A glycine with its backbone open to hydrogen bonding marks this site on a LytTr DNA-binding domain-containing protein from Spirosomataceae. Around it, strands mix isoleucines with charged side chains. Our binder is a nanobody, numbered sequentially along its chain rather than by an antibody scheme. Every structure here is computed, and every verdict on binding is a prediction from a modelled interface, not a measurement.

Target: MTRTKYPESKEILCLQADVNYTIFHLIGGRKMISSSTLKRYVESPNFKSFLQINRGTLVNPNYIRKVISIGNQKHIILNNGQEVLVSRRRLTVLDNLKN

Starting nanobody: QVQLVESGGGLVQAGGSLRLSCAASGFTISSVATRWYRQAPGKEREWVAAIQPRGGRTYYADSVKGRFTISRDNAKNTVYLQMNSLKPEDTAVYYCNVDLRRGRRGPQSYWGQGTQVTVSA

This is the structural model for those sequences.
Amino acid sequence: MTRTKYPESKEILCLQADVNYTIFHLIGGRKMISSSTLKRYVESPNFKSFLQINRGTLVNPNYIRKVISIGNQKHIILNNGQEVLVSRRRLTVLDNLKN
Amino acid sequence: QVQLVESGGGLVQAGGSLRLSCAASGFTISSVATRWYRQAPGKEREWVAAIQPRGGRTYYADSVKGRFTISRDNAKNTVYLQMNSLKPEDTAVYYCNVDLRRGRRGPQSYWGQGTQVTVSA
Repeated sequence: MTRTKYPESKEILCLQADVNYTIFHLIGGRKMISSSTLKRYVESPNFKSFLQINRGTLVNPNYIRKVISIGNQKHIILNNGQEVLVSRRRLTVLDNLKN
Repeated sequence: QVQLVESGGGLVQAGGSLRLSCAASGFTISSVATRWYRQAPGKEREWVAAIQPRGGRTYYADSVKGRFTISRDNAKNTVYLQMNSLKPEDTAVYYCNVDLRRGRRGPQSYWGQGTQVTVSA
């Protein structure tokens, strides 16, 4: 009997590093905490479509509501209202987004 | 102890208005983002609005933009959702939500008990 089922990518808004843990922010406001670091997921084929917008955040592009500019910095707004800074060296990951 | 208490729900006719409150205790509401969610019977909980810490930038789901306004009163440690031009499809239990780090564990989600909003045709 399966005890833990990995969330499907369509359920995941973003993954966020928290020291040695990774927080999965899910639709409906739910979250799951994994004992694996974010690096494990950044390197996983299961998350190849996700965008790493800073060192601590891997985002499902399907849940990006919009990109806003505040001064010379860009922020991602997710469909749950979460605002996440895009690090300067990672701005090019946004180049293929629509809107 | 962290607690969120929603209030202000009720029965209202379409086109009417309600203001929901989310009173926080055990932490400073302005130090974190606060989100409103709603859940209609048989549907998944959906995000409605968010207000960011300090600067207070606000964000809304497309379905409520222009009709709902989220705001915060720091002196009362309370977040509000002003709902105008209500429609039957706004009928749901409304919840407020924050994520807080308490102690050395990662951030944890806290939810209120919810307040029912019913909009009749």

At the start, the binder's framework rests against target Gly28, Gly29 and Asn79 through Gly81. Its CDR2 loop faces target Gly81 and Glu83, while CDR3 reaches target Asp18 and Ile23.

In the opening round, do glutamine 52 to methionine, tyrosine 59 to phenylalanine and proline 107 to threonine gain or lose affinity?

Result: Predicted affinity falls sharply. Binder Gln52 hydrogen-bonds to the target's Gly81 backbone, and binder Tyr59 to target Glu83. Methionine and phenylalanine lack the groups for these bonds, a plausible cause. The variant has no dependable pose, and whenever that happens we can only infer from the old contacts.

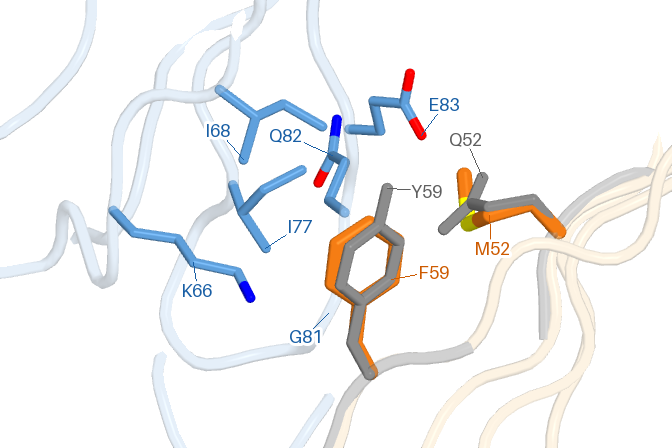
Tyrosine 59 to phenylalanine and glutamine 52 to methionine on the earlier pose, old side chains gray, new orange, and target residues including Gly81 and Glu83 blue. Dashes in these pictures mark polar contacts in a single prediction; some don't hold up in repeat predictions, and the text doesn't count them.

After alanine 50 to glutamate, arginine 57 to leucine and serine 109 to asparagine, does the binder attach better?

Result: No, it is predicted to attach far less well. Binder Ala50 sits against target Gly81, where glutamate may be too large, and leucine cannot keep Arg57's salt bridge to target Glu83.

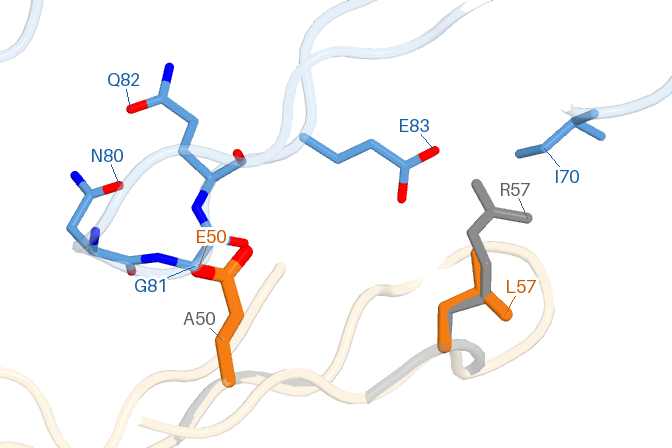
Alanine 50 to glutamate and arginine 57 to leucine, overlaid near target Ile70, Gly81 and Glu83.

Are tyrosine 59 to arginine, glycine 106 to aspartate and serine 109 to leucine likely to make it stickier?

Result: No, it is predicted to be much less sticky. The binder gives up the ring lying against target Lys66 and Ile77, and its new aspartate may repel target Asp18.

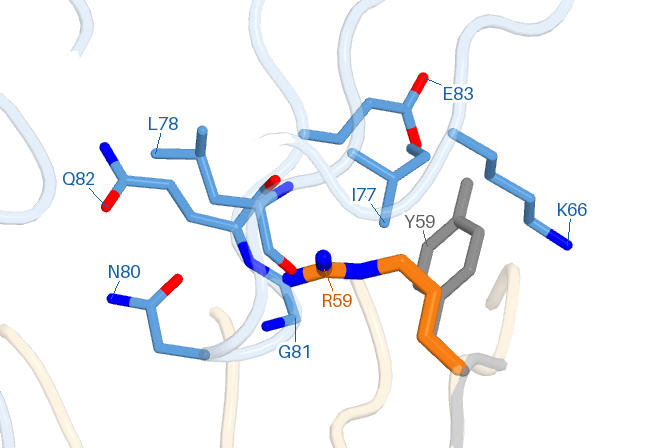
Tyrosine 59 to arginine, overlaid near target Lys66, Ile77 and Glu83.

Is affinity gained or lost with alanine 50 to valine, arginine 57 to glutamate and proline 107 to leucine?

Result: Neither, by prediction. Valine keeps the contact with target Gly81, and leucine that with target Ile23. Glutamate turns the salt bridge with target Glu83 into a meeting of like charges, so that bridge seems dispensable unless the other mutations compensate. The starting nanobody remains the best design so far.

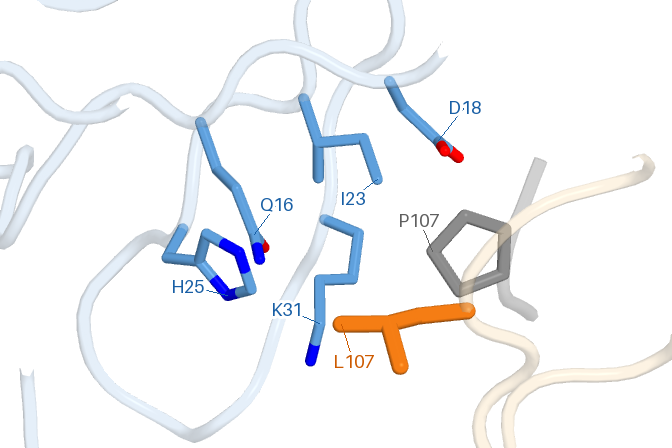
Proline 107 to leucine beside target Ile23, His25 and Lys31.

Does attachment improve after tyrosine 59 to asparagine, glycine 106 to alanine and serine 109 to tyrosine?

Result: No, modelled attachment is far weaker. Asparagine is polar, but probably too short to cover target Ile77 and reach Glu83. Binder Gly106 and Ser109 only graze the target, so their contacts explain little.

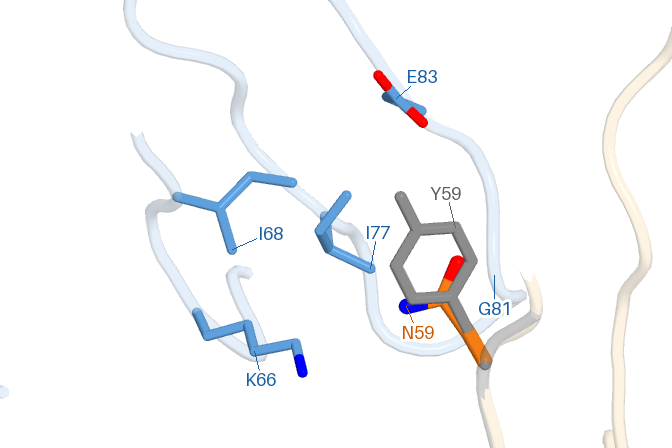
Tyrosine 59 to asparagine, overlaid near target Lys66, Ile77 and Glu83.

Would tyrosine 59 to phenylalanine, arginine 101 to glutamine and serine 109 to aspartate give a stickier binder?

Result: No, we expect a far less sticky one. Phenylalanine keeps the ring but drops the hydroxyl that bonds to target Glu83. Neutral glutamine cannot replace binder Arg101's salt bridge to target Asp18. Either loss could matter.

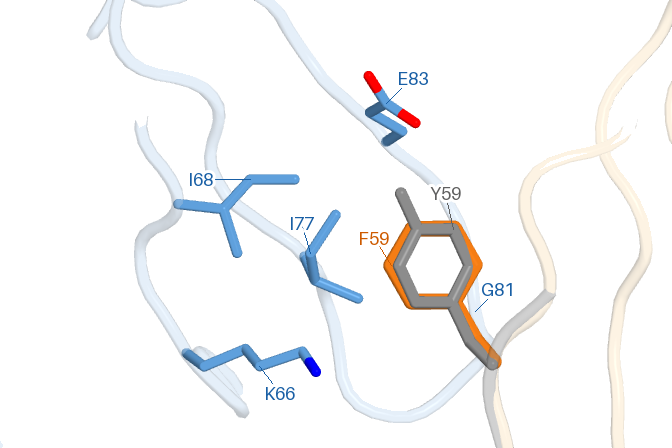
Tyrosine 59 to phenylalanine, overlaid near target Ile77 and Glu83.

Which way does affinity move with glutamine 52 to histidine, arginine 101 to asparagine and proline 107 to threonine?

Result: Steeply down, in the prediction, even with binder Tyr59 intact. Target Asp18 again loses its positive partner, and the stiffer histidine may miss the target's Gly81 backbone.

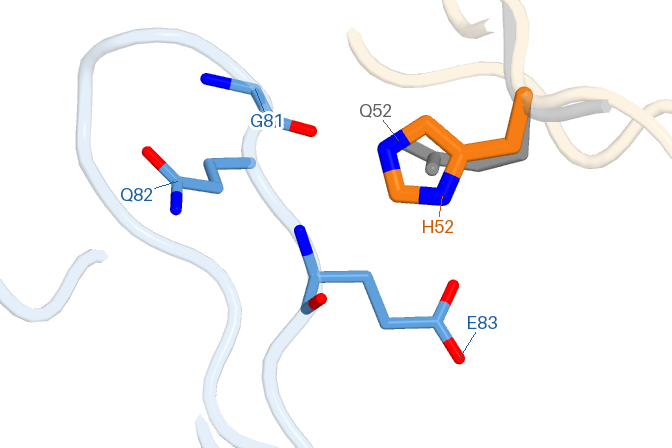
Glutamine 52 to histidine, overlaid near target Gly81, Gln82 and Glu83.

After arginine 35 to tyrosine, aspartate 99 to tyrosine and glutamine 108 to leucine, does the binder hold on better?

Result: Yes, it is predicted to attach better. In CDR3, Asp99 only brushes target Lys31, whereas Tyr99 lies against target Ile23, His25 and Lys31. In CDR1, Tyr35 trades arginine's hydrogen bond to the target's Asn80 backbone for packing against Gly81 and Gln82. Binder Gln52 and Arg57 also settle against target Glu83, while binder Leu108 finds no lasting contact.

Broad rings plausibly suit these strands because they can cover both flat backbone and the hydrocarbon parts of side chains, though no mutation is tested alone. All three are carried forward.

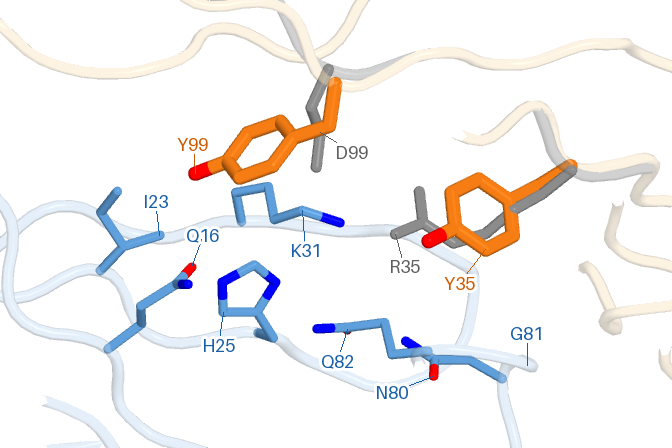
Aspartate 99 to tyrosine and arginine 35 to tyrosine with target Ile23, His25, Lys31, Gly81 and Gln82.

Is this design likely to grow stickier with arginine 57 to asparagine, tyrosine 59 to serine and tyrosine 99 to glycine?

Result: No, it is computed to be much less sticky. Serine and glycine remove the rings covering target Ile77 and Ile23 respectively, probably hollowing out both sides of the interface.

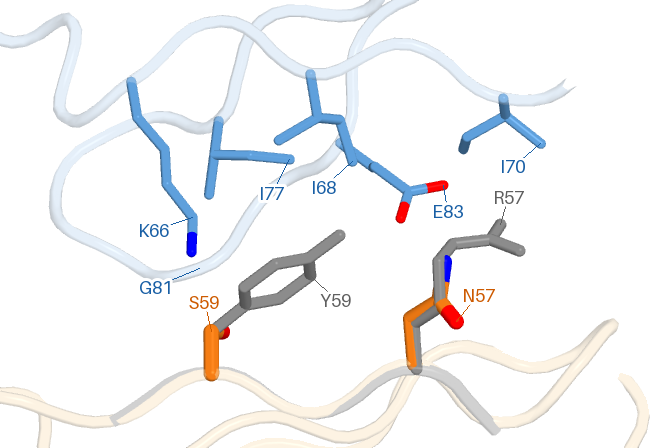
Tyrosine 59 to serine and arginine 57 to asparagine, overlaid near target Ile70, Ile77 and Glu83.

Do tyrosine 59 to phenylalanine, arginine 105 to leucine and glycine 106 to serine raise or lower affinity?

Result: They lower predicted affinity greatly. Binder Arg105 and Gly106 merely skim target Asp18, so suspicion falls on the lost hydrogen bond to target Glu83, although a reshaped CDR3 could also contribute.

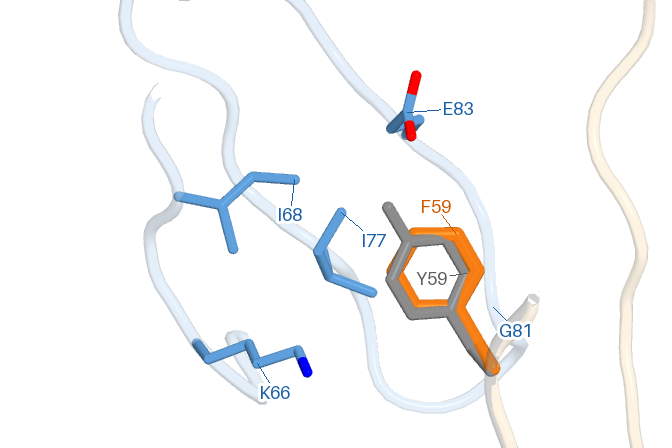
Tyrosine 59 to phenylalanine, overlaid near target Lys66, Ile77 and Glu83.

Does the binder attach better after glutamine 52 to arginine, tyrosine 59 to glutamate and arginine 101 to proline?

Result: No, far less well in the model. Glutamate would bring negative charge toward target Glu83, while proline removes the salt bridge to target Asp18 and may bend CDR3.

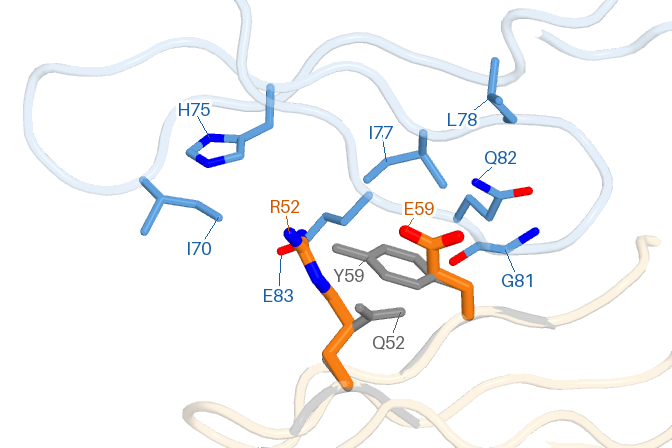
Tyrosine 59 to glutamate and glutamine 52 to arginine, overlaid near target Ile77, Gly81 and Glu83.

Will tyrosine 35 to serine, arginine 105 to isoleucine and glycine 106 to lysine make it stickier?

Result: No, predicted stickiness drops a long way. Serine is probably too small to replace the ring on target Gly81 and Gln82. The faint earlier contacts of the CDR3 positions leave their share unexplained.

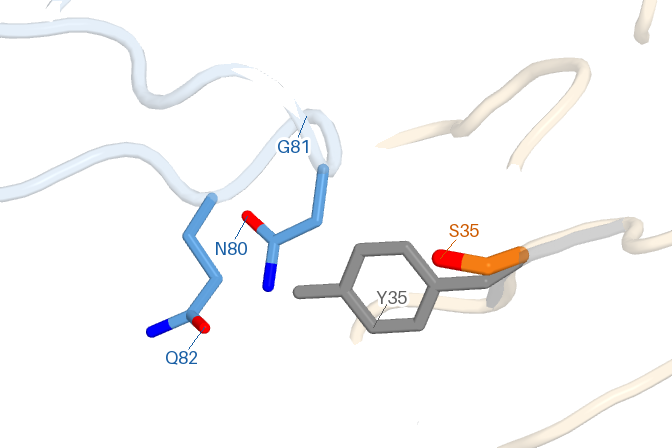
Tyrosine 35 to serine, overlaid near target Asn80, Gly81 and Gln82.

Do we gain or lose affinity with tyrosine 35 to methionine, tyrosine 59 to asparagine and glycine 106 to tyrosine?

Result: The predicted loss is large. Flexible methionine may cover target Gly81 less well than a flat ring, and asparagine offers little surface to target Lys66 and Ile77.

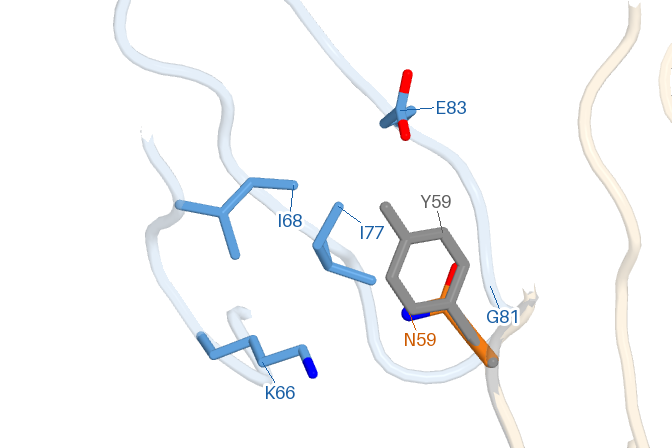
Tyrosine 59 to asparagine, overlaid near target Lys66, Ile77 and Glu83.

Is attachment better after tyrosine 35 to arginine, glutamine 52 to serine and arginine 105 to glycine?

Result: No, it is predicted to be much worse. Restoring binder Arg35 removes the ring against target Gln82, and serine may fall short of the target's Gly81 backbone. Glycine could also loosen CDR3.

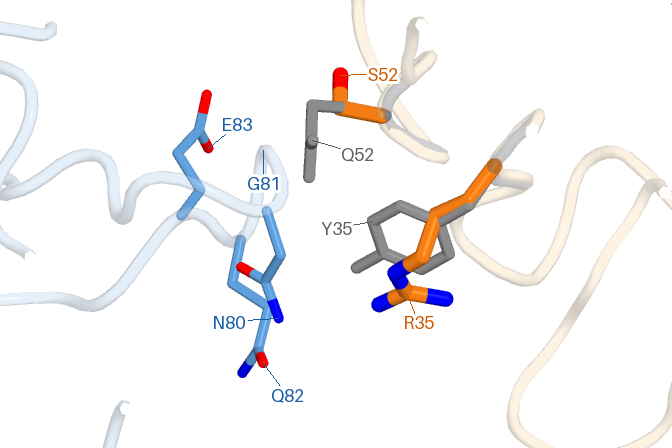
Tyrosine 35 to arginine and glutamine 52 to serine, overlaid near target Gly81, Gln82 and Glu83.

Are arginine 57 to histidine, tyrosine 99 to serine and arginine 101 to asparagine likely to add stickiness?

Result: No, we expect far less. CDR3 gives up both its ring on target Ile23 and His25 and its charge opposite target Asp18, which probably undermines that end of the interface.

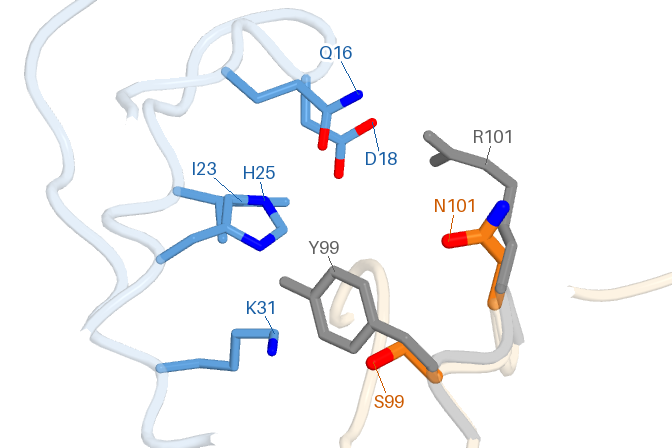
Tyrosine 99 to serine and arginine 101 to asparagine, overlaid near target Asp18, Ile23 and His25.

Does affinity rise or fall with tyrosine 35 to arginine, tyrosine 59 to arginine and arginine 101 to tyrosine?

Result: Computed affinity falls heavily. Placement seems to matter: arginines arrive where rings were packing, one near the target's positive Lys66, while a ring replaces the charge paired with target Asp18.

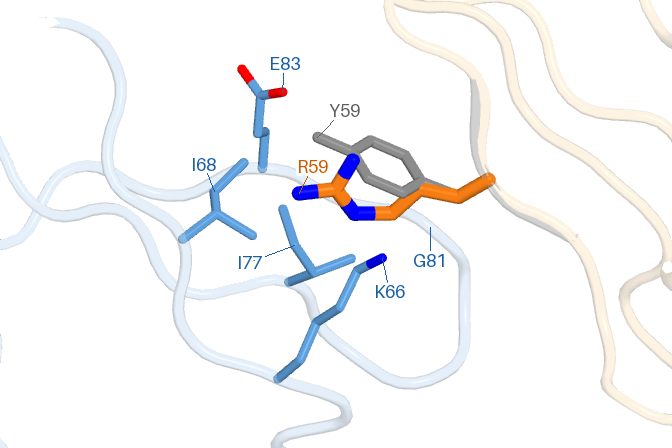
Tyrosine 59 to arginine, overlaid near target Lys66, Ile77 and Glu83.

After alanine 50 to serine, glycine 106 to leucine and leucine 108 to glutamine, does the binder attach better?

Result: Yes, predicted attachment improves. Binder Ser50 stays small enough to nestle against target Gly81 and adds a hydrogen bond to its backbone. Where binder Gly106 hardly meets target Asp18, Leu106 rests on Asp18, Tyr21 and Ile33, plausibly burying hydrophobic surface. Binder Tyr59 also gains contact with target Ile68, while binder Arg57 loses its packing against target Glu83 but keeps the salt bridge.

Binder position 108 has no stable contact either way, so serine and leucine are the likelier contributors, though this round cannot separate them. All three mutations enter the best design so far.

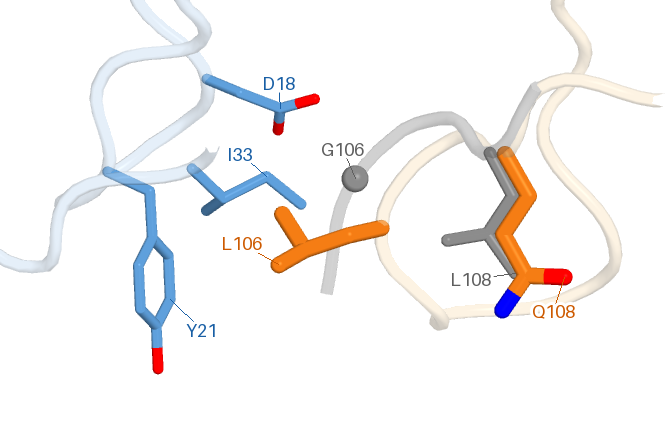
Glycine 106 to leucine and leucine 108 to glutamine, with target Asp18, Tyr21 and Ile33.

Would glutamine 52 to glutamate, tyrosine 59 to leucine and tyrosine 99 to glutamine make this design stickier?

Result: No, much less sticky by prediction. Binder Gln52 lies against target Glu83, so glutamate there invites repulsion. Leucine cannot hydrogen-bond to that acid, and glutamine probably covers target Ile23 poorly.

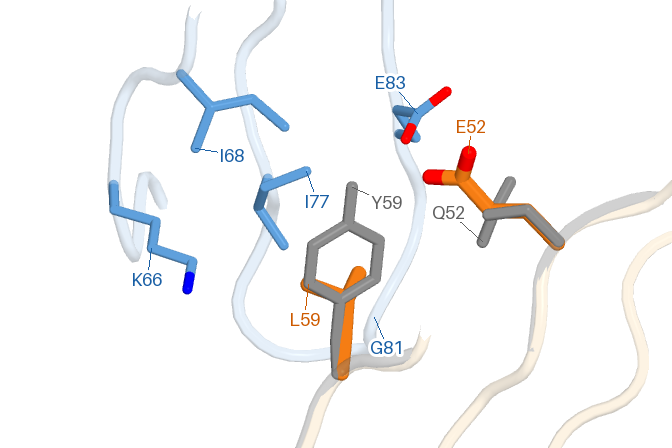
Tyrosine 59 to leucine and glutamine 52 to glutamate, overlaid near target Ile68, Ile77 and Glu83.

Is affinity gained or lost with serine 50 to glycine, arginine 57 to tyrosine and proline 107 to phenylalanine?

Result: Much predicted affinity is lost. The hydroxyl bonding to target Gly81 and the charge facing target Glu83 both disappear. Leucine was tolerated at binder position 107 earlier, but a rigid phenyl ring may crowd target Ile23, now also covered by binder Tyr99.

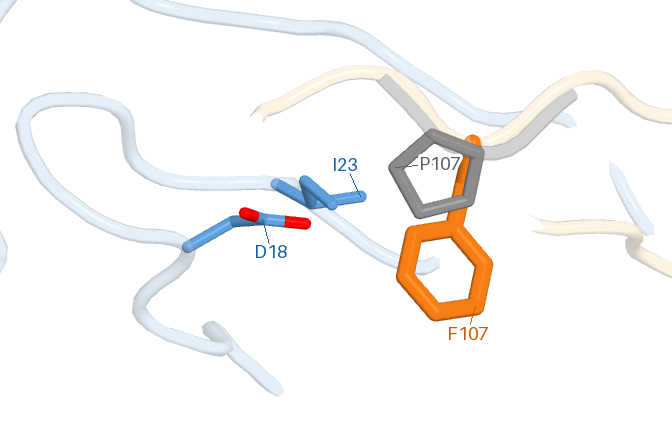
Proline 107 to phenylalanine, overlaid near target Asp18 and Ile23.

The best design overall comes from round 17. It differs from the start at Tyr35, Ser50, Tyr99 and Leu106, has a confidently modelled interface, and is predicted to bind far better.

Final nanobody: QVQLVESGGGLVQAGGSLRLSCAASGFTISSVATYWYRQAPGKEREWVASIQPRGGRTYYADSVKGRFTISRDNAKNTVYLQMNSLKPEDTAVYYCNVYLRRGRRLPQSYWGQGTQVTVSA

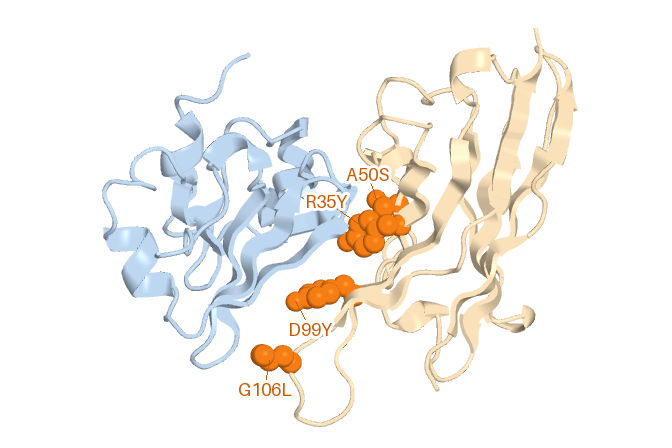
The whole final complex, target pale blue and binder pale orange, with side chains that differ from the start as orange spheres.

So what does this target want? The predictions favor tyrosines spread across its strands: binder Tyr35 on target Gly81 and Gln82, Tyr99 on target Ile23, His25 and Lys31, and Tyr59 on target Lys66, Ile68 and Ile77, with its hydroxyl bonded to Glu83. They also favor a small hydrogen-bonding side chain at binder position 50, glutamine at 52, arginine at 101 opposite target Asp18, and a hydrophobic leucine at 106. Framework residues Tyr37, Arg45, Trp47, Tyr60, Asp62 and Trp111 complete the interface but go untested, while positions 57 and 107 show some tolerance.

Because mutations always come in groups, each preference is an inference. Still, the predictions argue against replacing Tyr59 even with phenylalanine, removing the rings at 35 and 99, neutralizing Arg101, or putting a bulky charged side chain against the target's Gly81.